# Editing a minibinder against elongation factor Ts

A loop histidine, able both to hydrogen-bond and to pack against nonpolar side chains, marks the site studied here on elongation factor Ts from Geotalea uraniireducens. The binder has 87 residues and meets the site mainly through its second helix. All structures and binding effects below are computed estimates that await experimental confirmation.

Target sequence: MSITAAQVNELRKATGAGLMDCKKALTETGGDHEQAVDYLRKKGLAAASKKSGRVATEGLVGSYIHAGGKIGVLVEVNCETDFVAKNENFQAFVKDIAMHIAAASPLYVRREEVDPDVLEREKAIYRAKAKESGKPDNIVEKIIEGQVNKFYADICLLEQPFVKDSDKTVQTYLNETIAAIGENISIRRFAKFTLGEGLAKKESDFAAEVAAAAGV

Starting binder: MKDFKKWFKSSSFKPSDLTNDELFVDIAIFSRKNGLYKSPKDVEEVIDKFAEEEGITFEEFLEKGRKDEEFFFKFLAYLGLIYILNQ

Predicted starting complex, target first:
């Protein structure tokens, strides 16, 4: 079965499902776009994209400047009405998300936004490592799928463990806030600045300094 | 080594005026920048182990760490050592 990247991307745009889920859906339905959409809908995977696809025009641009001024975050969080934008629970949510971003360094808000080139480069690394095991190709692809899901969970804000309560993801905290406030709320985008990032700088090796001090 | 404590004092790592949440964020940032644990959840687990060995809770760790420089220095050394040993 030959599933093209274009087919997967089209399905992802239509459903908001992850790339591997879309690829699995296309594989299971013989490359038929409409049947793959139905496959994902029946499995409930499309529900998340409807929430992420809603446009709310109100909201807040929140900020967090970490002590010392070396890290700064801006985040845009949308809601439906200006009334909610002024709500204390909404404002606390926005501040919490900005602080989380400072600590957890996500690269994307959601997995659907991950650059396909970045994803393919990661998959190539995973495939090379998995093929050294000598396992059949179908097992290798399942291993890669698992590693891709871990990759998403590391770099996508909504999938990260929330820094103030790591028993829940940021997505769960967002859902709880939506439930409590009663409006659609979405995290649209963020920027994080780290002083000196991208510039040539001499770095100390903290781990080596600790090892030397401990005699190991 | 003696230079580690000097190096630490010359860094921008100043916990005394932070809230508890800000101190945890600061530790997570420190860990990532120094090539240790990248995930705040992994850092939290190391704090939990350290706090248990000290006979205190996670919240008591943050409160003491904000106010007691020697205690906090002890933790940062522990964080680095545990990372090295778990490689």
């Amino acid at each position: 079965m030959s599933i093209t990247a274009a087919q997967v991307n089209e399905l992802r745009k239509a459903t908001g499902a992850g790339l591997m889920d879309c690829k699995k859906a296309l594989t299971e339905t013989g490359g038929d776009h409409e049947q793959a959409v139905d496959y994902l809908r029946k499995k409930g995977l499309a529900a998340a994209s409807k929430k992420s696809g809603r446009v709310a025009t109100e909201g807040l641009v929140g900020s967090y400047i970490h002590a010392g001024g070396k890290i700064g975050v801006l985040v845009e969080v949308n809601c439906e009405t200006d009334f909610v934008a002024k709500n204390e629970n909404f404002q606390a949510f926005v501040k919490d998300i900005a602080m989380h971003i400072a600590a957890a360094s996500p690269l994307y808000v959601r997995r659907e936004e991950v650059d396909p080139d970045v994803l393919e480069r990661e998959k190539a690394i995973y495939r090379a490592k998995a093929k050294e095991s000598g396992k059949p190709d179908n097992i290798v692809e399942k291993i890669i799928e698992g590693q891709v899901n871990k990759f998403y969970a590391d770099i996508c804000l909504l999938e990260q463990p929330f820094v103030k309560d790591s028993d829940k993801t940021v997505q769960t905290y967002l859902n709880e806030t939506i439930a409590a406030i009663g409006e659609n709320i979405s995290i649209r985008r963020f920027a994080k600045f780290t002083l000196g990032e991208g510039l040539a700088k001499k770095e100390s090796d903290f781990a080596a300094e600790v090892a030397a001090a401990a005699g190991v | 080594m003696k230079d580690f404590k000097k190096w630490f004092k010359s860094s921008s790592f100043k916990p005394s005026d932070l809230t508890n949440d800000e101190l945890f964020v600061d530790i997570a940032i420190f860990s990532r920048k120094n090539g240790l644990y990248k995930s705040p959840k992994d850092v939290e687990e190391v704090i939990d182990k350290f706090a248990e060995e000290e006979g205190i809770t996670f919240e008591e760790f943050l409160e003491k760490g904000r106010k007691d420089e020697e205690f906090f220095f002890k933790f940062l050394a522990y964080l680095g050592l545990i990372y090295i040993l778990n490689q």

Each candidate is compared with the baseline, the best design so far. Edits always refer to binder residues.

## Candidate 1

Q: Met1, at the binder's tip, grazes target Glu209, Ala212 and Ala213, while Phe24 in helix 2 rests on target Val163. In which direction does M1W+F24W push predicted binding?

A: Nowhere much, so the baseline stays. Trp1 lies against target Ala213 and Ala214, and Trp24 hydrogen-bonds to the Val163 backbone. Binder Arg32 loses its hydrogen bond to target Ser105, so gains and losses may cancel.

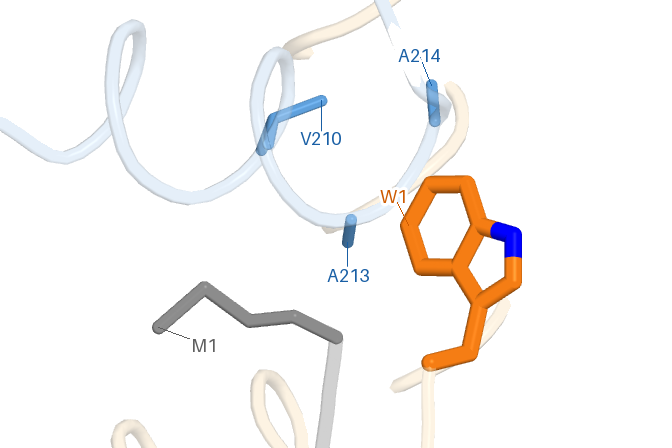
M1W near target Val210, Ala213 and Ala214, with the old side chain gray, the new one orange and target residues blue. Only one of the repeated predictions is pictured each time, with dashes for its possible hydrogen bonds; the discussion ignores those that don't recur across predictions.

## Candidate 2

Q: Trp7 in helix 1 leans on target Ser204 and Phe206, while Leu62 in helix 4 has no lasting target contact. Would W7Y+L62I be expected to raise or lower binding?

A: Lower it, most likely. Tyr7 keeps Phe206 and hydrogen-bonds to target Glu209, but leaves Ser204. Binder Asp3 also comes close to Glu209, and repulsion between these acids may contribute.

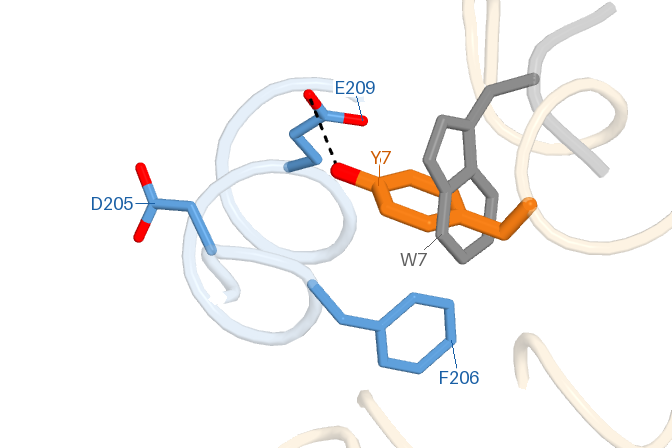
W7Y with target Asp205, Phe206 and Glu209.

## Candidate 3

Q: Lys41 in helix 3 lies against target Pro161 and Ser166, and Met1 only skims the target. Should I expect M1L+K41I to leave binding intact, or change it?

A: Expect a change for the worse. Leu1 meets target Ala213, but Ile41 scarcely reaches Pro161 or Ser166. A short, branched side chain may suit this partly polar loop less well than a long, flexible one.

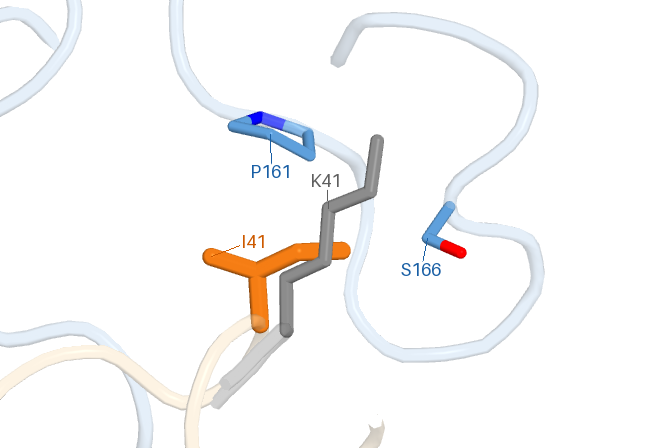
K41I with target Pro161 and Ser166.

## Candidate 4

Q: Ile29 in helix 2 nestles against target His66 and Ile71, and Leu81 in helix 5 brushes target Val210 and Ala214. Imagine the baseline with I29Y+L81M. How would its affinity compare?

A: Predicted affinity is lower. Met81 settles onto Val210 and Ala214, but Tyr29 trades His66 for target Lys70, and binder Asp26 also loses its packing against His66. The ring may be too bulky for isoleucine's niche.

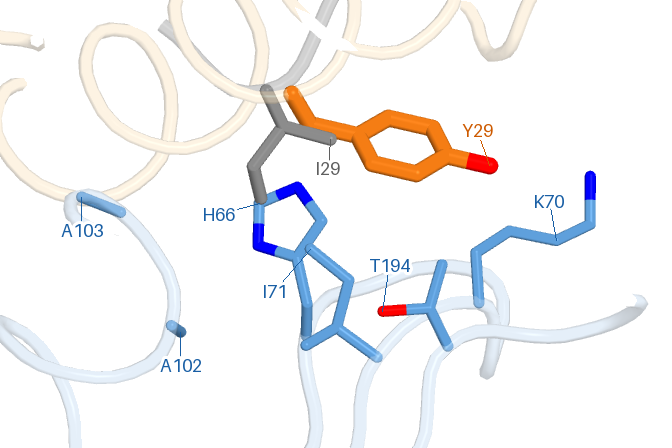
I29Y among target residues including His66, Lys70 and Ile71.

## Candidate 5

Q: Phe4 in helix 1 sits against target Phe206 and Val210, while Lys33 in helix 2 has no regular target partner. In which direction does F4E+K33Q push modelled binding?

A: Upward, and both edits enter the baseline. Glu4 lets go of the target, Gln33 grazes target Ile71 and Thr194, and binder Arg32 gains a hydrogen bond to the backbone of target Ala104. Helix 2 may seat better, though neither edit can be credited alone.

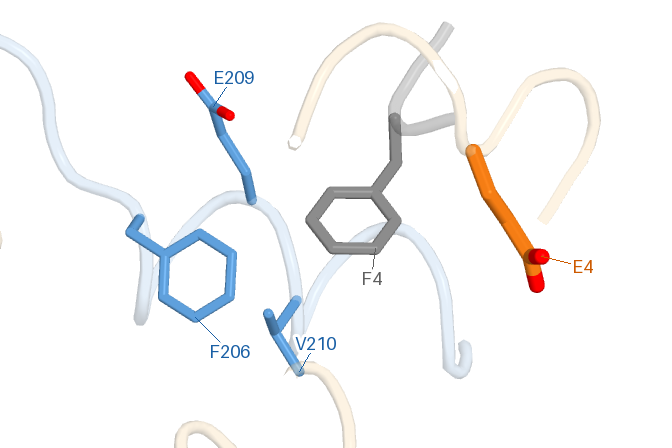
F4E with target Phe206, Glu209 and Val210.

## Candidate 6

Q: Ser12, in the loop after helix 1, lightly touches target Lys70. Would S12G be expected to raise or lower binding?

A: Most likely raise it slightly, and the edit is kept. Gly12 makes no stable target contact, so the contacts do not explain the gain. Glycine's backbone freedom may relax the loop.

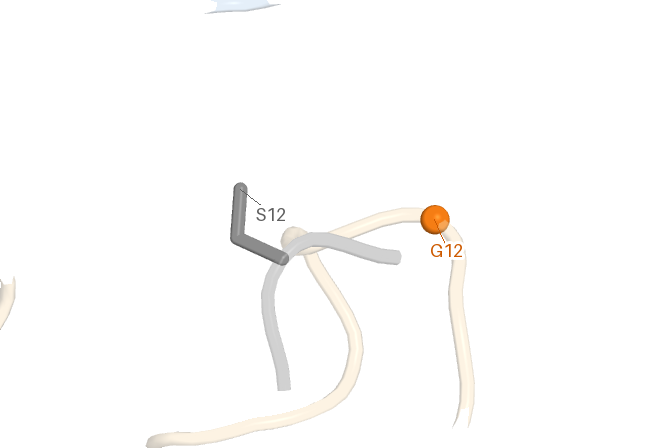
S12G, with no target residue close enough to draw.

## Candidate 7

Q: Ser11 in helix 1 just reaches target Gly68, and Ala28 in helix 2 just reaches target Ala103. Should I expect S11M+A28V to preserve binding, or change it?

A: The predicted change is for the worse. Val28 presses on Ala103, while Met11 only skims target Gly68 and Lys70. Binder Trp7 loses target Phe206 and Val210, and the Arg32 bond to target Ala104 disappears, which may outweigh the added packing.

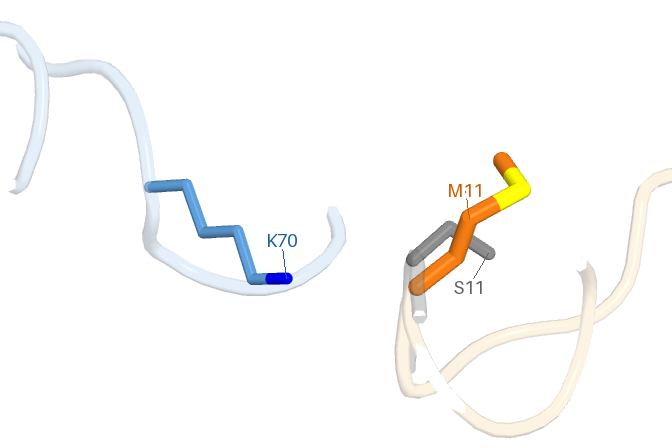
S11M with target Lys70.

## Candidate 8

Q: Asp26 in helix 2 hydrogen-bonds to and rests against target His66, while Ala28 grazes target Ala103. Imagine a version differing only by D26S+A28V. How would its affinity compare?

A: Computed affinity is far lower. Ser26 keeps the hydrogen bond without the packing, and Val28 meets Ala103. Binder Arg32 loses its bond to target Ala104 and its packing against Ser105, suggesting that the pair shifts helix 2 unfavorably.

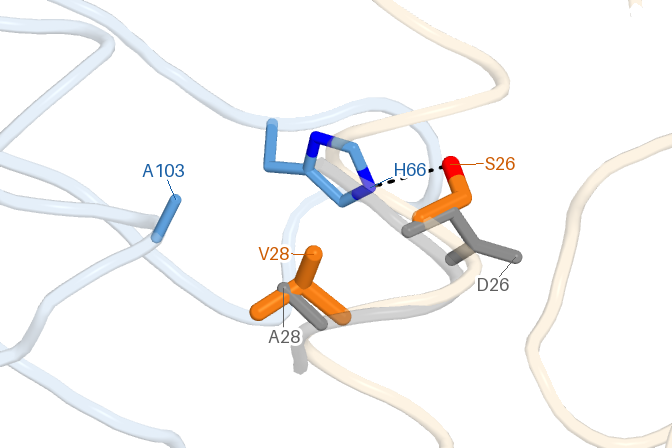
D26S+A28V with target His66 and Ala103.

## Candidate 9

Q: Ser10 in helix 1 makes a backbone hydrogen bond with target Lys70. Binder Ser11, Asp26 and Ala28 meet target Gly68, His66 and Ala103 as before. Which way does S10E+S11M+D26S+A28V push predicted binding?

A: Far downward. Met11 lies against Lys70, but Glu10 only brushes it, and Ser26 and Val28 behave as in candidate 8. Binder Arg32 again loses its Ala104 bond. The helix 1 edits apparently cannot offset the helix 2 pair.

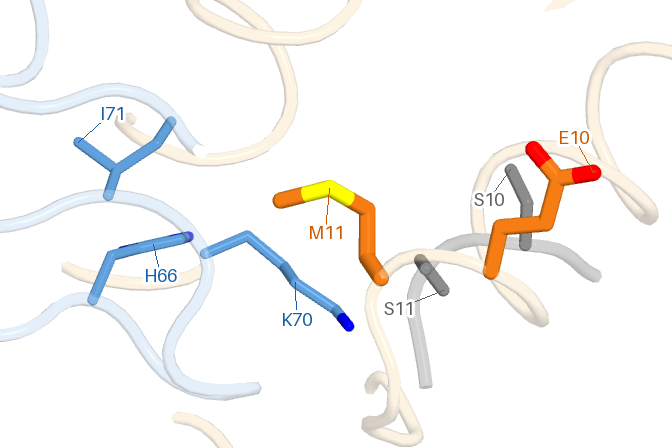
S10E+S11M with target His66, Lys70 and Ile71.

## Candidate 10

Q: Binder Asp26 engages target His66, and Lys41 rests on target Pro161 and Ser166. Would D26E+K41R be expected to raise or lower binding?

A: Neither; binding likely stays about the same, and the baseline stands. Glu26 keeps the hydrogen bond, though not the packing, and Arg41 keeps lysine's partners. Conserved charges and similar contacts probably explain the tolerance.

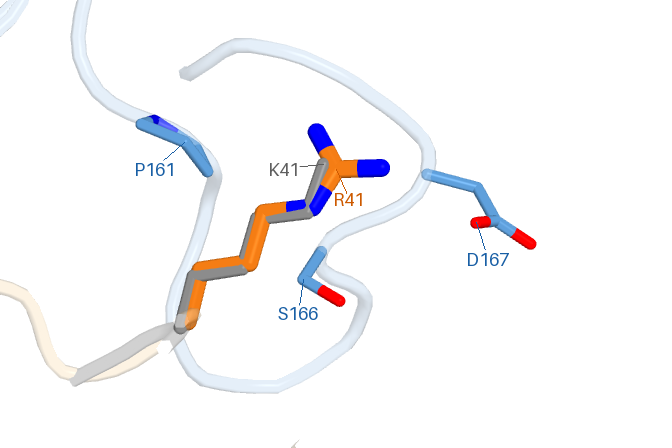
K41R with target Pro161, Ser166 and Asp167.

## Candidate 11

Q: Binder Ser11 grazes target Gly68, and loop residue Phe13 covers target Ala67 and Gly68. Asp26 hydrogen-bonds to target His66, and Glu44 in helix 3 to target Ser166. Should I expect S11M+F13I+D26S+E44R to leave binding intact, or change it?

A: Expect a slight change for the better, and all four edits carry forward. Met11 lies across target Lys70 and Ile71, and Ser26 keeps the His66 bond. Ile13 touches only lightly, and Arg44 disengages. Methionine's nonpolar reach may offset these losses, but its effect is not isolated.

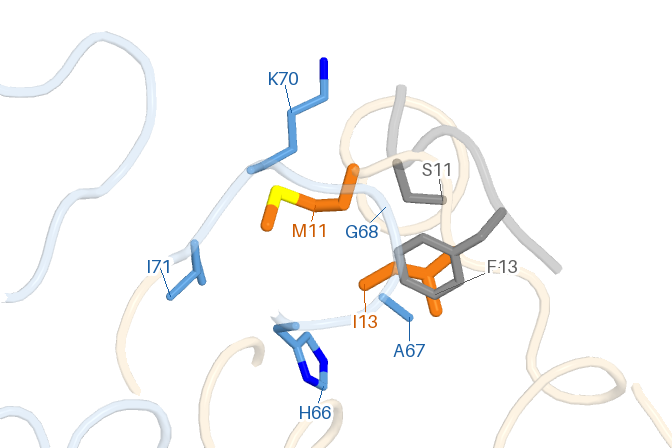
S11M+F13I with target His66, Ala67, Gly68, Lys70 and Ile71.

## Candidate 12

Q: Binder Ser10 now only skims target Lys70, as Ala28 does target Ala103. Imagine this baseline with S10E+A28V. How would its affinity compare?

A: Modelled affinity is lower. Glu10 makes a backbone hydrogen bond with Lys70, and Val28 rests on Ala103, which binder Pro40 gives up. These contacts do not clearly explain the decline.

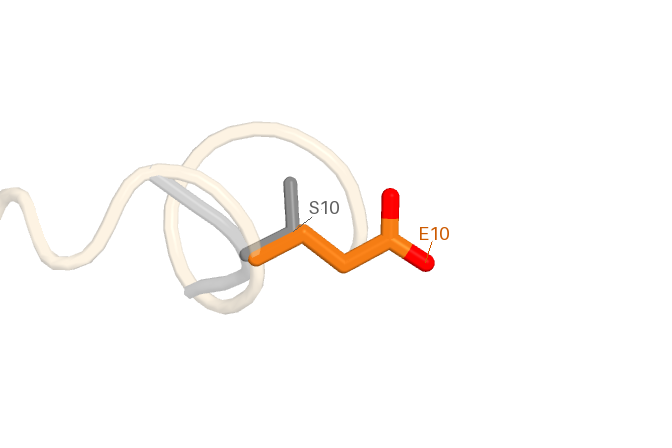
S10E, with no target residue near enough to draw.

## Candidate 13

Q: In helix 2, Phe24 leans on target Val163, and Ala28 grazes target Ala103. In which direction does F24L+A28V push computed binding?

A: Slightly upward, and both edits are kept. Leu24 retains Val163 and Val28 meets Ala103, while binder Ile29 and Arg32 add packing against target Ala102 and Ala104, respectively. Every earlier Val28 candidate has Phe24 one helical turn away, so the smaller leucine may make room for valine.

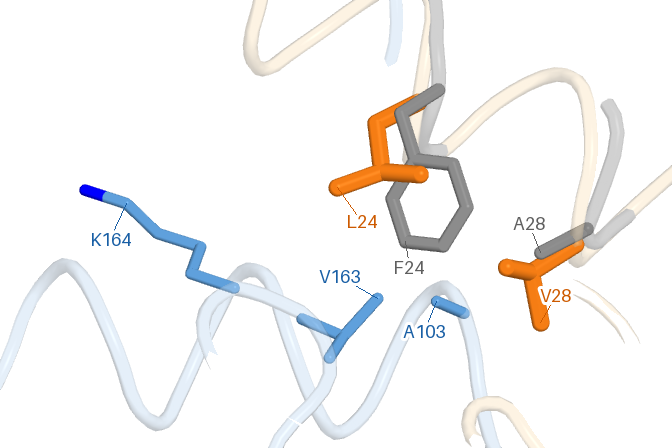
F24L+A28V with target Ala103, Val163 and Lys164.

## Candidate 14

Q: Binder Glu4 has no lasting target contact, and Gly12 now brushes target Gly68. In helix 2, Glu22 skims target Tyr64, His66 and Met99, and Ser26 hydrogen-bonds to His66. Would E4L+G12T+E22N+S26Y be expected to raise or lower binding?

A: Most likely lower it sharply. Leu4 reaches target Ala213, Thr12 and Asn22 touch only lightly, and Tyr26 sits against His66 without the hydrogen bond. Binder Leu24 loses target Val163, and binder Val25 loses target His66 and Ala103. Tyrosine may wedge helix 2 away, though the other edits could contribute.

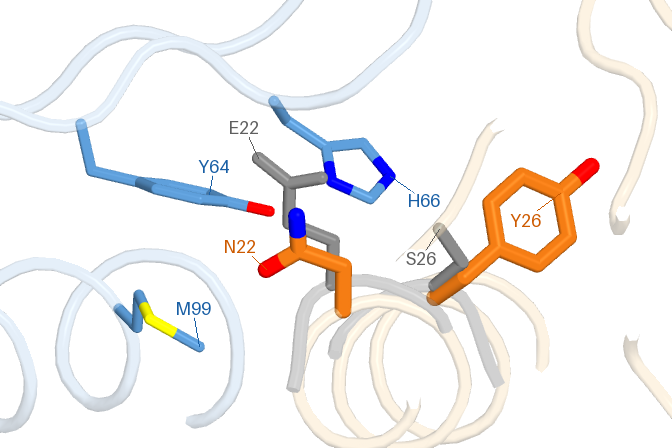
E22N+S26Y with target Tyr64, His66 and Met99.

## What this target wants

The best design is candidate 13, carrying F4E+S11M+S12G+F13I+F24L+D26S+A28V+K33Q+E44R. It is predicted to bind far better than the start, with a confidently modelled interface.

Final binder: MKDEKKWFKSMGIKPSDLTNDELLVSIVIFSRQNGLYKSPKDVREVIDKFAEEEGITFEEFLEKGRKDEEFFFKFLAYLGLIYILNQ

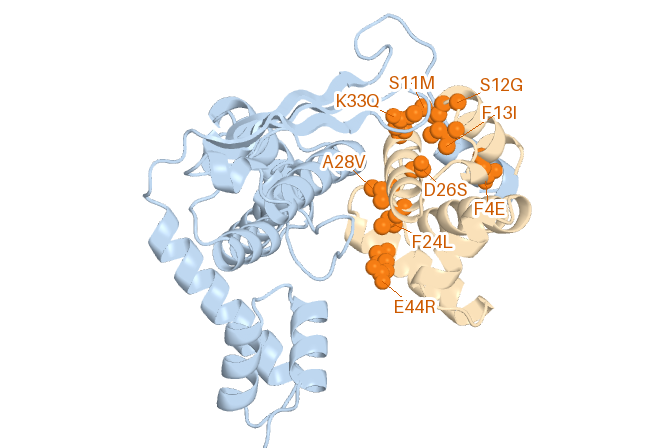
The final complex, with the target pale blue, the binder pale orange and side chains that differ from the start as orange spheres.

The predictions favor a helix 2 face of moderately sized aliphatic side chains, with Leu24 on target Val163 and with Val25, Val28 and Ile29 over the target's His66, Ile71 and Ala103 patch. Polar contacts frame it: Asp21 forms a salt bridge with target Lys164, a compact residue at position 26 hydrogen-bonds to His66, and Arg32 engages target Asp154 and the Ala104 backbone.

Around that core, the favored design places Met11 on target Lys70 and Ile71 and a long basic side chain at position 41 on target Pro161 and Ser166. Binder Phe30, Asn34 and Leu36 surround target Phe206, and Ile84 covers target Val210.

The predictions argue against tyrosine at binder positions 7, 26 or 29, isoleucine at 41, and Val28 alongside Phe24. Each warning comes from combined edits, so it remains an inference about the individual position.